Researcher: The target is a bacterial MaoC/PaaZ C-terminal domain-containing protein, possibly just one domain of it: MLSPSEKKPSVGEALQPLDAGRIARSTLAFFGPASGDYHPIHLDIDVARSAGCDDVFAHGMLSMAYLARVLTNWVDQRQIRTLRGRFTAVTPIFGRPICSAVVTQISESSDGEQIATLELTTQLEDGTQTIFGSATVAI

The binder is a nanobody, starting from this sequence: EVQLQASGGGLVQAGGSLRLSCAASRSIAKVHSLGWYRQAPGKQRELVASIFASDLELYPDSVKGRFAISRDNAENTVYLQMNSLKPEDTAVYYCNTRRGRGQNFWGQGTQVTVSS

This is the structural model for those sequences.
């Protein structure tokens, strides 16, 4: 596992994962105004149920923020060149996302910058995968 | 392609122990996660243990303290130690690996039956 004091990764090494903790209703209530995403599907259980969910669920941007934190716990955010995620399931209220990252490639950009490519995933405590993602990071 | 072969199931009395093994045809050292799931008749498959590349372990409350996941990277084998077994643990147990590029591989199951 990579330590914060070492920024020389090898292919196949894992970053320290992020345990986001259980998402509370207050988490979503605060994230709405903080992000500007006020869509009622994240706050109003009647709206969520009309869309076929049992209860409200996390904003996509909240889930991406957790995923980004795996990287920023390792490097300065200015070193992140790309971050992409594909959602494969909703993250429900009271879910506990565990975000992980594995280095899949080390390369050099045209400017001579060393670039780590990472694959990212978020898995809930119950084993459901909610995000598959990728990132590139200057090292 | 990864092939996963689960073994070690059987019949055991309540309170007993079993150790399941899952042999992988490829390296398990650098995967996103390894897991054990179970499925009882008429129920959905559920996670019972997961170990991440970082060695973080996760367990649902129903098995926490009784089950332990481990791995032997040299032998490409993941284990599930099951202690203090209860009749409610009766199920087919499956191993799983989540690898890069979204790949998700499952083993064939092994039956665990816990008698009261």
């Amino acid at each position: 596992m990579l330590s914060p004091s070492e920024k020389k990764p090898s292919v196949g090494e894992a970053l320290q994962p992020l345990d986001a903790g259980r998402i509370a209703r207050s988490t979503l209530a605060f994230f709405g105004p903080a992000s500007g995403d006020y869509h009622p599907i994240h706050l109003d259980i009647d709206v969520a149920r009309s869309a076929g969910c049992d209860d409200v669920f996390a904003h996509g941007m909240l889930s991406m923020a957790y995923l980004a934190r795996v990287l920023t716990n390792w490097v300065d955010q200015r070193q992140i060149r790309t971050l992409r995620g594909r959602f494969t399931a909703v993250t429900p209220i009271f879910g506990r996302p565990i975000c992980s990252a594995v280095v899949t490639q080390i390369s050099e950009s045209s400017d001579g910058e060393q670039i780590a490519t990472l694959e990212l995933t978020t898995q809930l405590e119950d084993g459901t995968q909610t995000i598959f993602g990728s990132a590139t990071v200057a090292i | 392609e990864v092939q996963l072969q689960a073994s070690g199931g059987g019949l055991v009395q309540a309170g007993g122990s079993l150790r399941l093994s899952c042999a992988a045809s490829r390296s398990i050292a650098k995967v996103h996660s390894l897991g054990w799931y179970r499925q009882a008749p008429g129920k959905q498959r559920e996670l019972v243990a997961s170990i991440f590349a970082s060695d973080l372990e996760l367990y649902p409350d129903s098995v926490k303290g009784r089950f332990a996941i481990s791995r032997d990277n040299a032998e490409n084998t993941v284990y599930l130690q099951m202690n203090s077994l209860k009749p409610e643990d009766t199920a087919v147990y499956y191993c799983n690996t989540r690898r890069g590029r979204g790949q998700n591989f499952w083993g064939q199951g092994t039956q665990v039956t816990v008698s009261s």

Where does it sit?

Modeller: On a patch of target strands, including Ile98, Ser100 to Val102, Glu119 to Thr121 and Gln123, bordered by loops carrying Gly12 to Pro17 and Glu125 to Gly127. Numbering runs sequentially along each chain, without an antibody scheme. All structures and outcomes here are computed predictions, not measurements, and real binding may differ. Each variant is compared with the parent, meaning the best design so far.

Researcher: What does G100D do in the binder's CDR3? The glycine only grazes target Glu119.

Modeller: It is predicted to be tolerated, with no real gain, so the parent stays. The aspartate brushes target Thr104 and Glu119. Binder Leu56 picks up target Ile98, while binder His32 stops resting against Glu119. The position may be too peripheral for a short side chain to add much.

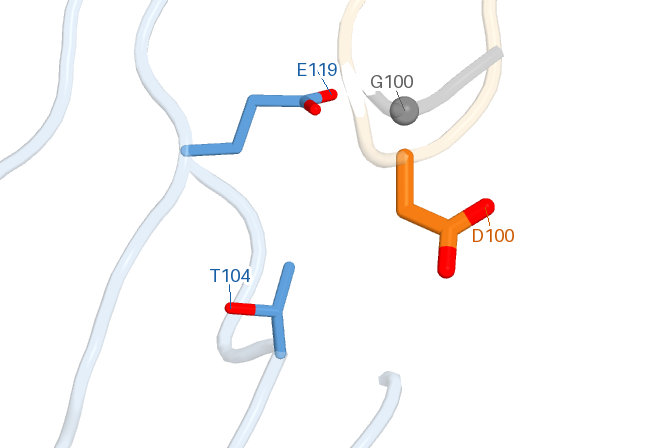
G100D beside target Thr104 and Glu119, with the old residue gray, the new one orange and the target's residues blue. In every panel, a dashed line is a polar contact in that particular model; the text follows the consensus of the predictions, so the two can differ.

Researcher: And G100K, at the same glycine?

Modeller: That is predicted to be damaging, and the binder can no longer be placed reliably. Charge alone would favor lysine over aspartate near target Glu119, so lysine's length may be the trouble.

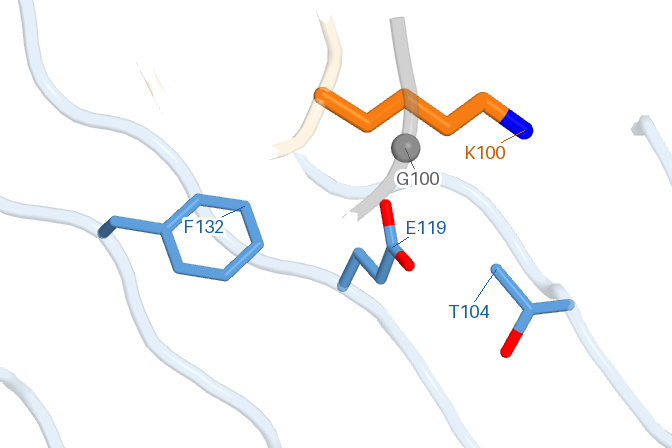
G100K with target Thr104, Glu119 and Phe132.

Researcher: In CDR2, Leu58 lies against target Ile98. What about L58Y?

Modeller: The mutation is predicted to be damaging. There is no dependable pose to inspect, but a rigid aromatic ring may need more room than this spot offers.

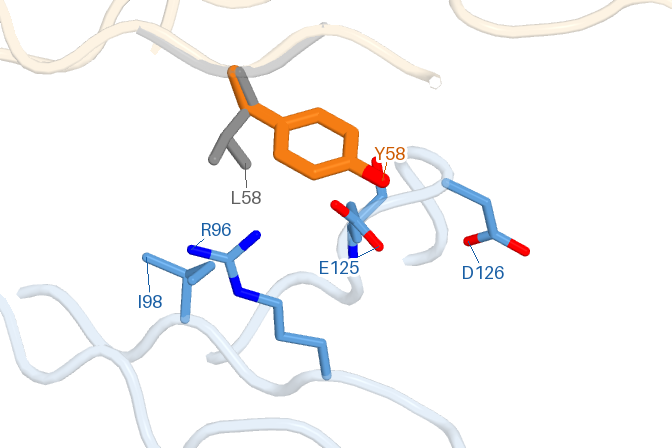
L58Y laid onto the parent's pose, with target Arg96, Ile98, Glu125 and Asp126.

Researcher: Suppose S33P comes with A53G. Ser33 in CDR1 hydrogen-bonds to target Gln123, and Ala53 in CDR2 skims target Ala14.

Modeller: Together they are predicted to be damaging, leaving the docking uncertain. Proline lacks serine's hydroxyl and constrains the backbone, while glycine loosens it. Either could be responsible.

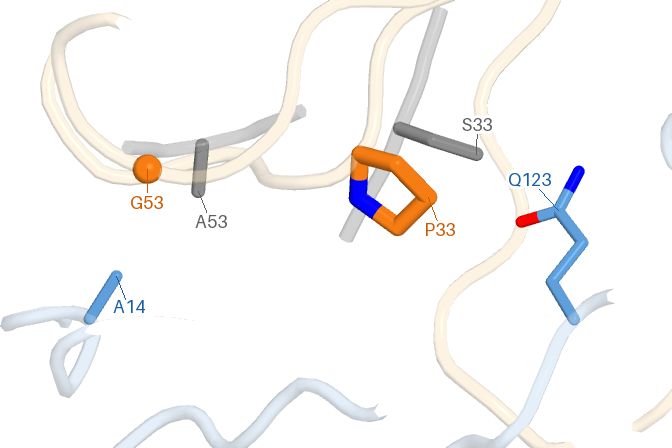
S33P and A53G with target Ala14 and Gln123.

Researcher: How about V31W with S54I? Val31 in CDR1 hardly reaches target Val102, and Ser54 in CDR2 rests on target Pro17.

Modeller: This variant is predicted to be damaging, and no trustworthy complex emerges. Both mutations add bulk, so crowding is plausible, though their effects cannot be separated.

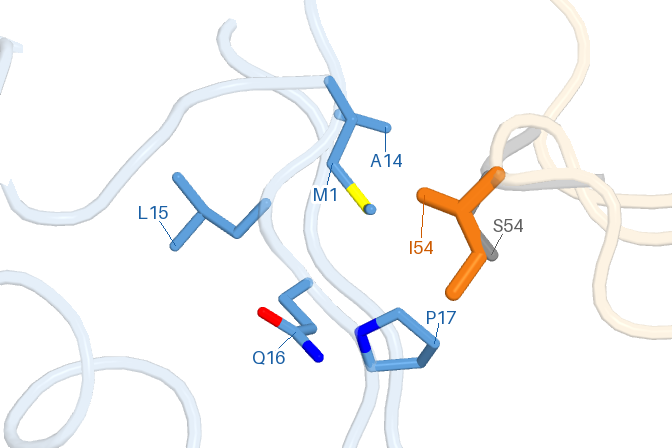
S54I laid onto the parent's pose, with target Met1 and Ala14 to Pro17.

Researcher: Take S50P with S54K. Binder Ser50 hydrogen-bonds to target Gln123, and Ser54 has that contact with target Pro17.

Modeller: The pair is predicted to be damaging, with the binder's placement unresolved. Proline removes a hydrogen-bonding side chain and may distort the start of CDR2, or lysine may be too long for its surroundings.

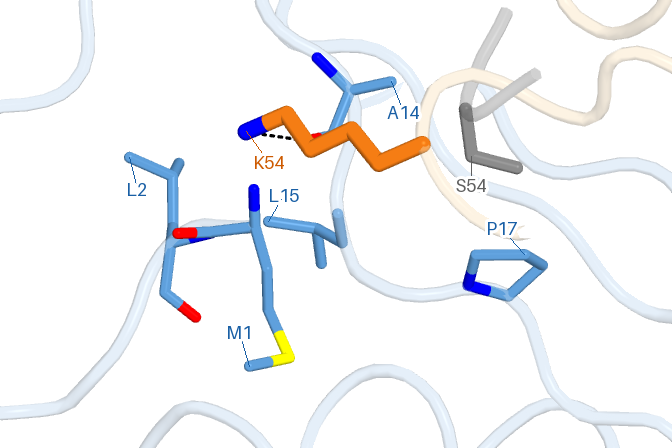
S54K with target Met1, Leu2, Ala14, Leu15 and Pro17.

Researcher: Leu56 in CDR2 also leans on target Pro17. What happens with L56M?

Modeller: It is predicted to be tolerated, about level with the parent, which is kept. Methionine holds the same contact, probably because it is similarly hydrophobic and flexible enough to fit. Packing shifts elsewhere, and binder Asp61 and Lys64 approach like charges on target Glu125 and Arg96, respectively.

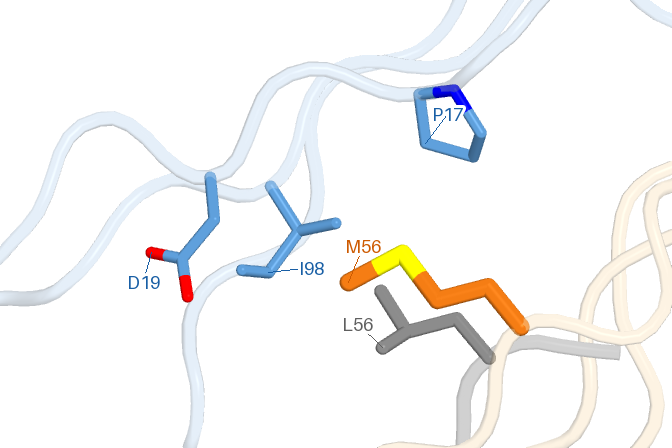
L56M with target Pro17, Asp19 and Ile98.

Researcher: And L56I at that leucine, together with G102Y? Gly102 in CDR3 just brushes target Phe132.

Modeller: That combination is predicted to be damaging, and gives no reliable contacts to read. Isoleucine's branching near the backbone might fit poorly, or CDR3 might need glycine's small size.

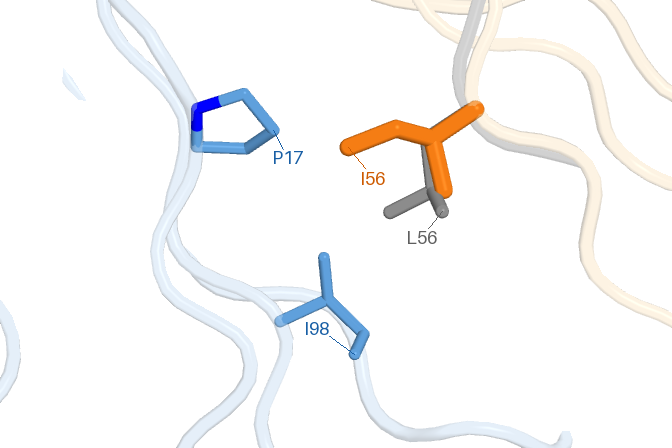
L56I laid onto the parent's pose, with target Pro17 and Ile98.

Researcher: What about S33N alone, replacing a serine that bonds to target Gln123?

Modeller: It is predicted to be advantageous, and this variant becomes the parent. Asn33 still hydrogen-bonds to Gln123, so the contacts do not explain the gain. The longer amide, which can both donate and accept hydrogen bonds, may meet the glutamine at a better angle.

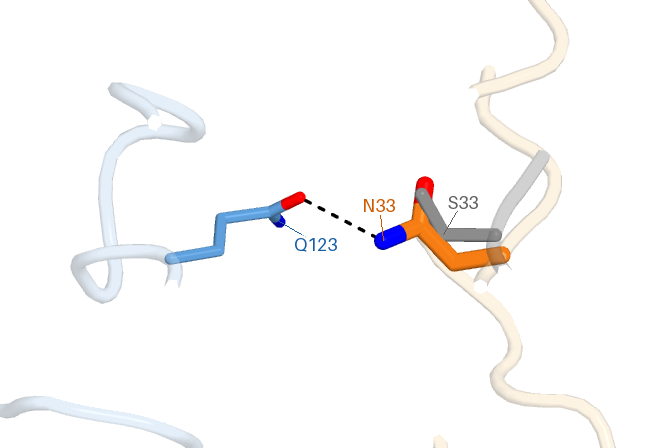
S33N with target Gln123.

Researcher: Consider V31N with L58W. The valine had little contact with target Val102, and the leucine sits against target Ile98.

Modeller: These are predicted to be severely damaging, with no credible docking. Neither is isolated, but the earlier tyrosine result suggests that large rings fit badly at binder position 58.

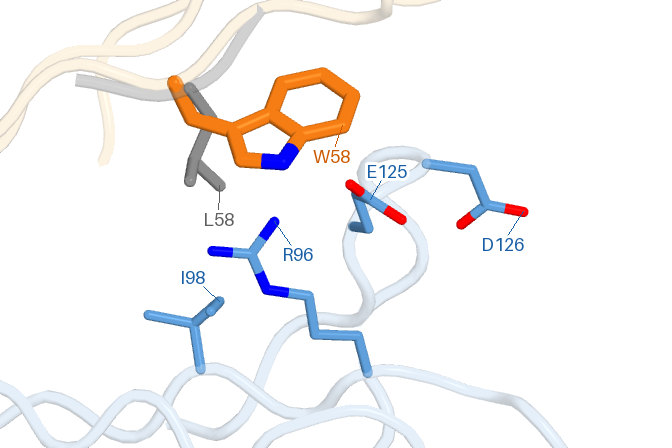
L58W laid onto the parent's pose, with target Arg96, Ile98, Glu125 and Asp126.

Researcher: What of K30N with A53P? Lys30 in CDR1 contacts target Gly12, and binder Ala53 only skims target Ala14.

Modeller: The pair is predicted to be advantageous, and both enter the parent. Asn30 lies against target Gly12 and Glu13 and hydrogen-bonds to the backbone of Ala14, which binder Pro53 now packs against. Binder His32 gains a hydrogen bond to target Glu119, while binder Phe52 and Leu56 reach target Pro17 and Ile98, respectively. The binder seems to settle more closely on the target's loop, though neither mutation can take sole credit.

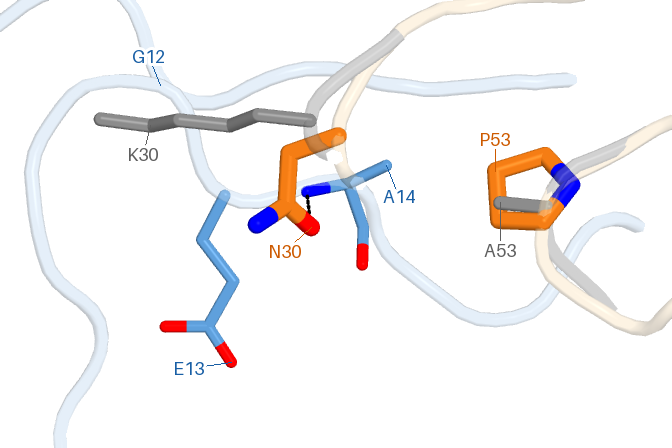
K30N and A53P with target Gly12, Glu13 and Ala14, the old binder laid onto the new pose.

Researcher: And S54G, at the serine resting on target Pro17?

Modeller: Removing that side chain is predicted to be advantageous, and Gly54 is carried forward. It merely grazes target Met1, so added contact is no explanation. Glycine may relieve crowding or ease the CDR2 turn, which would fit the poorer variants containing isoleucine or lysine here.

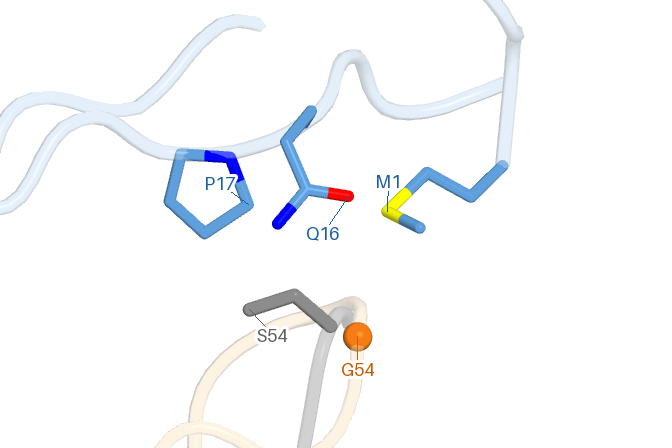
S54G with target Met1, Gln16 and Pro17.

Researcher: How do L56F and Y59F fare in CDR2? Leu56 now lies against target Ile98, and Tyr59 scarcely meets target Glu125.

Modeller: They are predicted to be strongly damaging. Phe56 keeps Ile98 and adds target Asp19, while Phe59 remains marginal, so the contacts show no obvious cause. A nonpolar ring might shield the aspartate from water, or the lost tyrosine hydroxyl might matter.

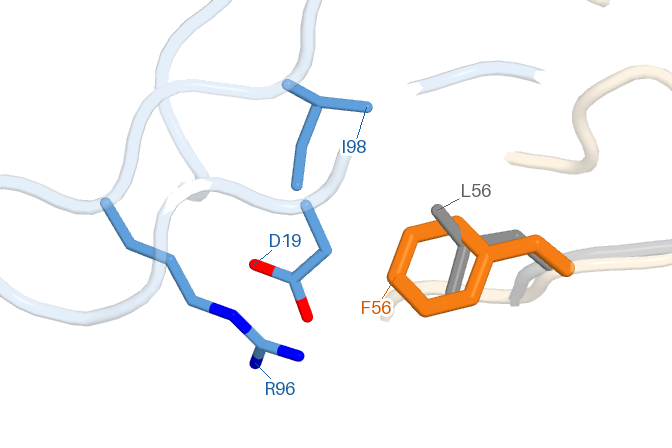
L56F with target Asp19, Arg96 and Ile98.

Researcher: Suppose H32V is paired with G102Y. His32 in CDR1 hydrogen-bonds to target Ser100 and Thr121 and nestles against Ala101, Val102, Leu120 and Thr121. Binder Gly102 brushes target Phe132.

Modeller: This is predicted to be severely damaging. Val32 retains only target Val102, and Tyr102 finds no lasting partner. Binder Pro53 loses target Ala14, and binder Arg98 loses its hydrogen bonds to target Gln123 and Gly127. Binder Lys64 gains a salt bridge with target Glu125, but binder Arg101 nears the like charge of target Arg86. Such scattered changes suggest that the whole binder shifts.

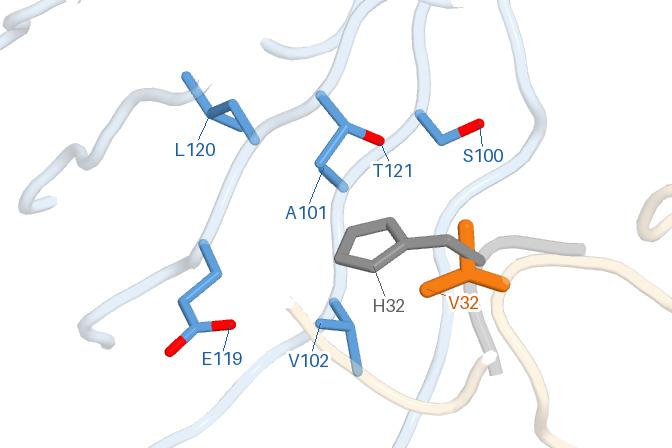
H32V with target Ser100 to Val102 and Glu119 to Thr121.

Researcher: Arg101 in CDR3 hydrogen-bonds through its backbone to target Glu119. What does R101I do?

Modeller: It is predicted to be damaging. The backbone bond survives, and isoleucine adds packing against target Glu119 and Phe132. A flexible, positive side chain probably suits the neighborhood of that glutamate better than a branched hydrophobic one.

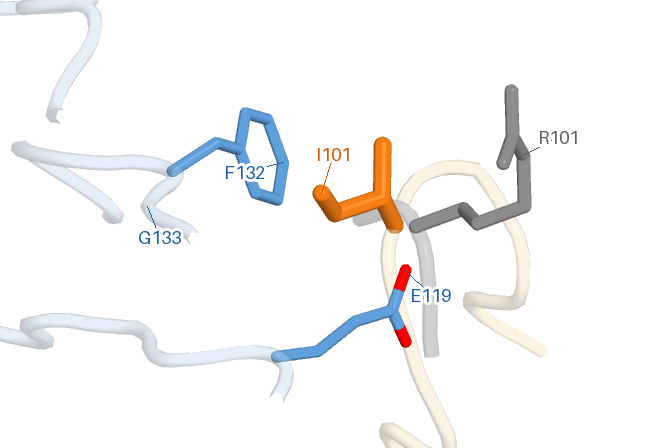
R101I with target Glu119, Phe132 and Gly133.

Researcher: What about H32V by itself, replacing the histidine bonded to target Ser100 and Thr121?

Modeller: Alone, too, it is predicted to be severely damaging. Valine makes only glancing contact with target Ser100, Val102 and Thr121. It is shorter and its side chain cannot hydrogen-bond, so it presumably fails to bridge the strands. This mutation could account for the large loss in its pairing with G102Y.

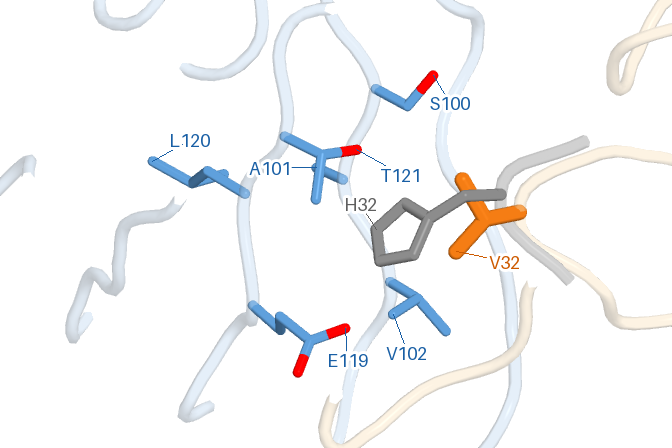
H32V with target Ser100, Ala101, Val102, Glu119, Leu120 and Thr121.

Researcher: And P53A with L58T? Binder Pro53 rests on target Ala14, and binder Leu58 now contacts target Ile98 and Glu125.

Modeller: The combination is predicted to be advantageous and becomes the parent. The restored Ala53 lightly touches target Ala14, Leu15 and Pro17, while Thr58 keeps Ile98 without Glu125. Binder Leu56 regains target Pro17, and binder Arg101 meets target Thr104. A smaller, more polar residue may suit position 58 near that glutamate, but releasing proline's constraint could also contribute.

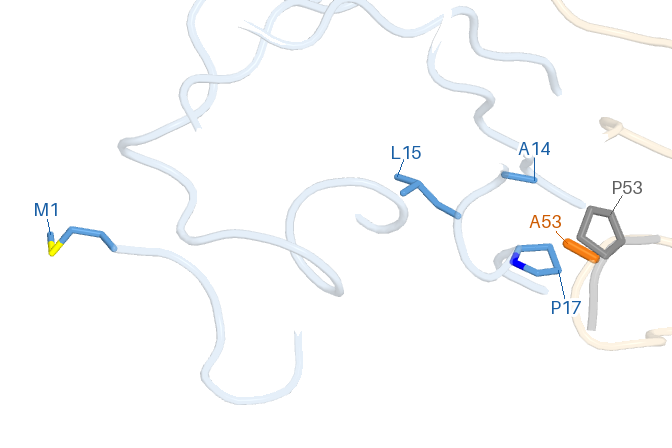
P53A with target Met1, Ala14, Leu15 and Pro17.

Researcher: What about E57T? Glu57 in CDR2 has no persistent contact with the target.

Modeller: It is predicted to be tolerated, making essentially no difference, so the parent stands. Threonine finds no partner either, which probably explains the indifference. Elsewhere, binder Lys64 approaches the like charge of target Arg96.

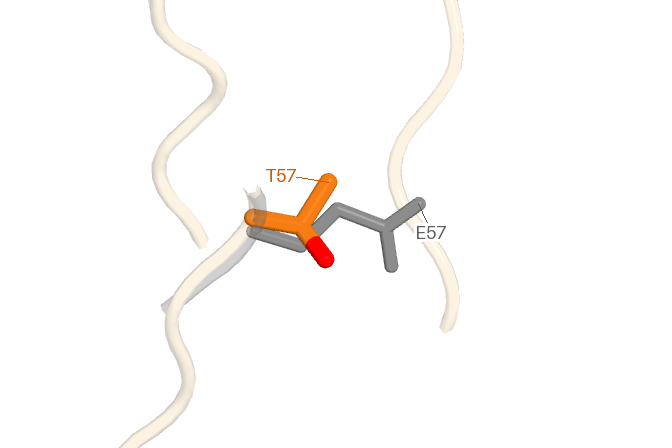
E57T, with no target residue near enough to be drawn.

Researcher: Which design is best overall?

Modeller: The one carrying K30N, S33N, S54G and L58T, with position 53 back to alanine. It is predicted to be far better than the start, with a confidently modelled interface: EVQLQASGGGLVQAGGSLRLSCAASRSIANVHNLGWYRQAPGKQRELVASIFAGDLETYPDSVKGRFAISRDNAENTVYLQMNSLKPEDTAVYYCNTRRGRGQNFWGQGTQVTVSS

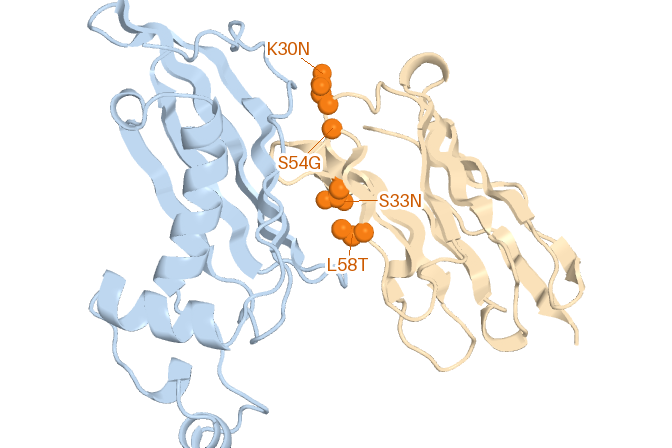
The whole final complex, with the target pale blue, the binder pale orange and side chains that differ from the start as orange spheres.

Researcher: So what does this target want from a binder?

Modeller: The predictions favor a polar center. Binder His32 is the clearest anchor, spanning the target's strands and, in the final design, hydrogen-bonding to target Ser100 and Glu119. Binder Asn33 and Ser50 supply compact hydrogen-bonding partners for target Gln123. In CDR3, Arg98 bonds to target Gln129, and the backbones of Arg101 and Gly102 engage target Glu119, with arginine preferred over isoleucine at 101.

Around that center, they favor close packing without extra bulk. Binder Phe52 and Leu56 provide hydrophobic cover for target Pro17 and Ile98, with methionine tolerated at 56, and framework Leu47 rests on target Asp126 and Gly127. Glycine is preferred at binder position 54. Binder Asn30 fits against target Gly12 and Glu13, and binder Thr58 against target Ile98, although each arrives with a second mutation.

The predictions argue against valine at binder position 32, tyrosine at 58 and lysine at 100. Less certainly, because the evidence comes from pairs, they also discourage proline at 33 or 50, large side chains at 54, and aromatic rings at 31, 56 or 102, as well as tryptophan at 58.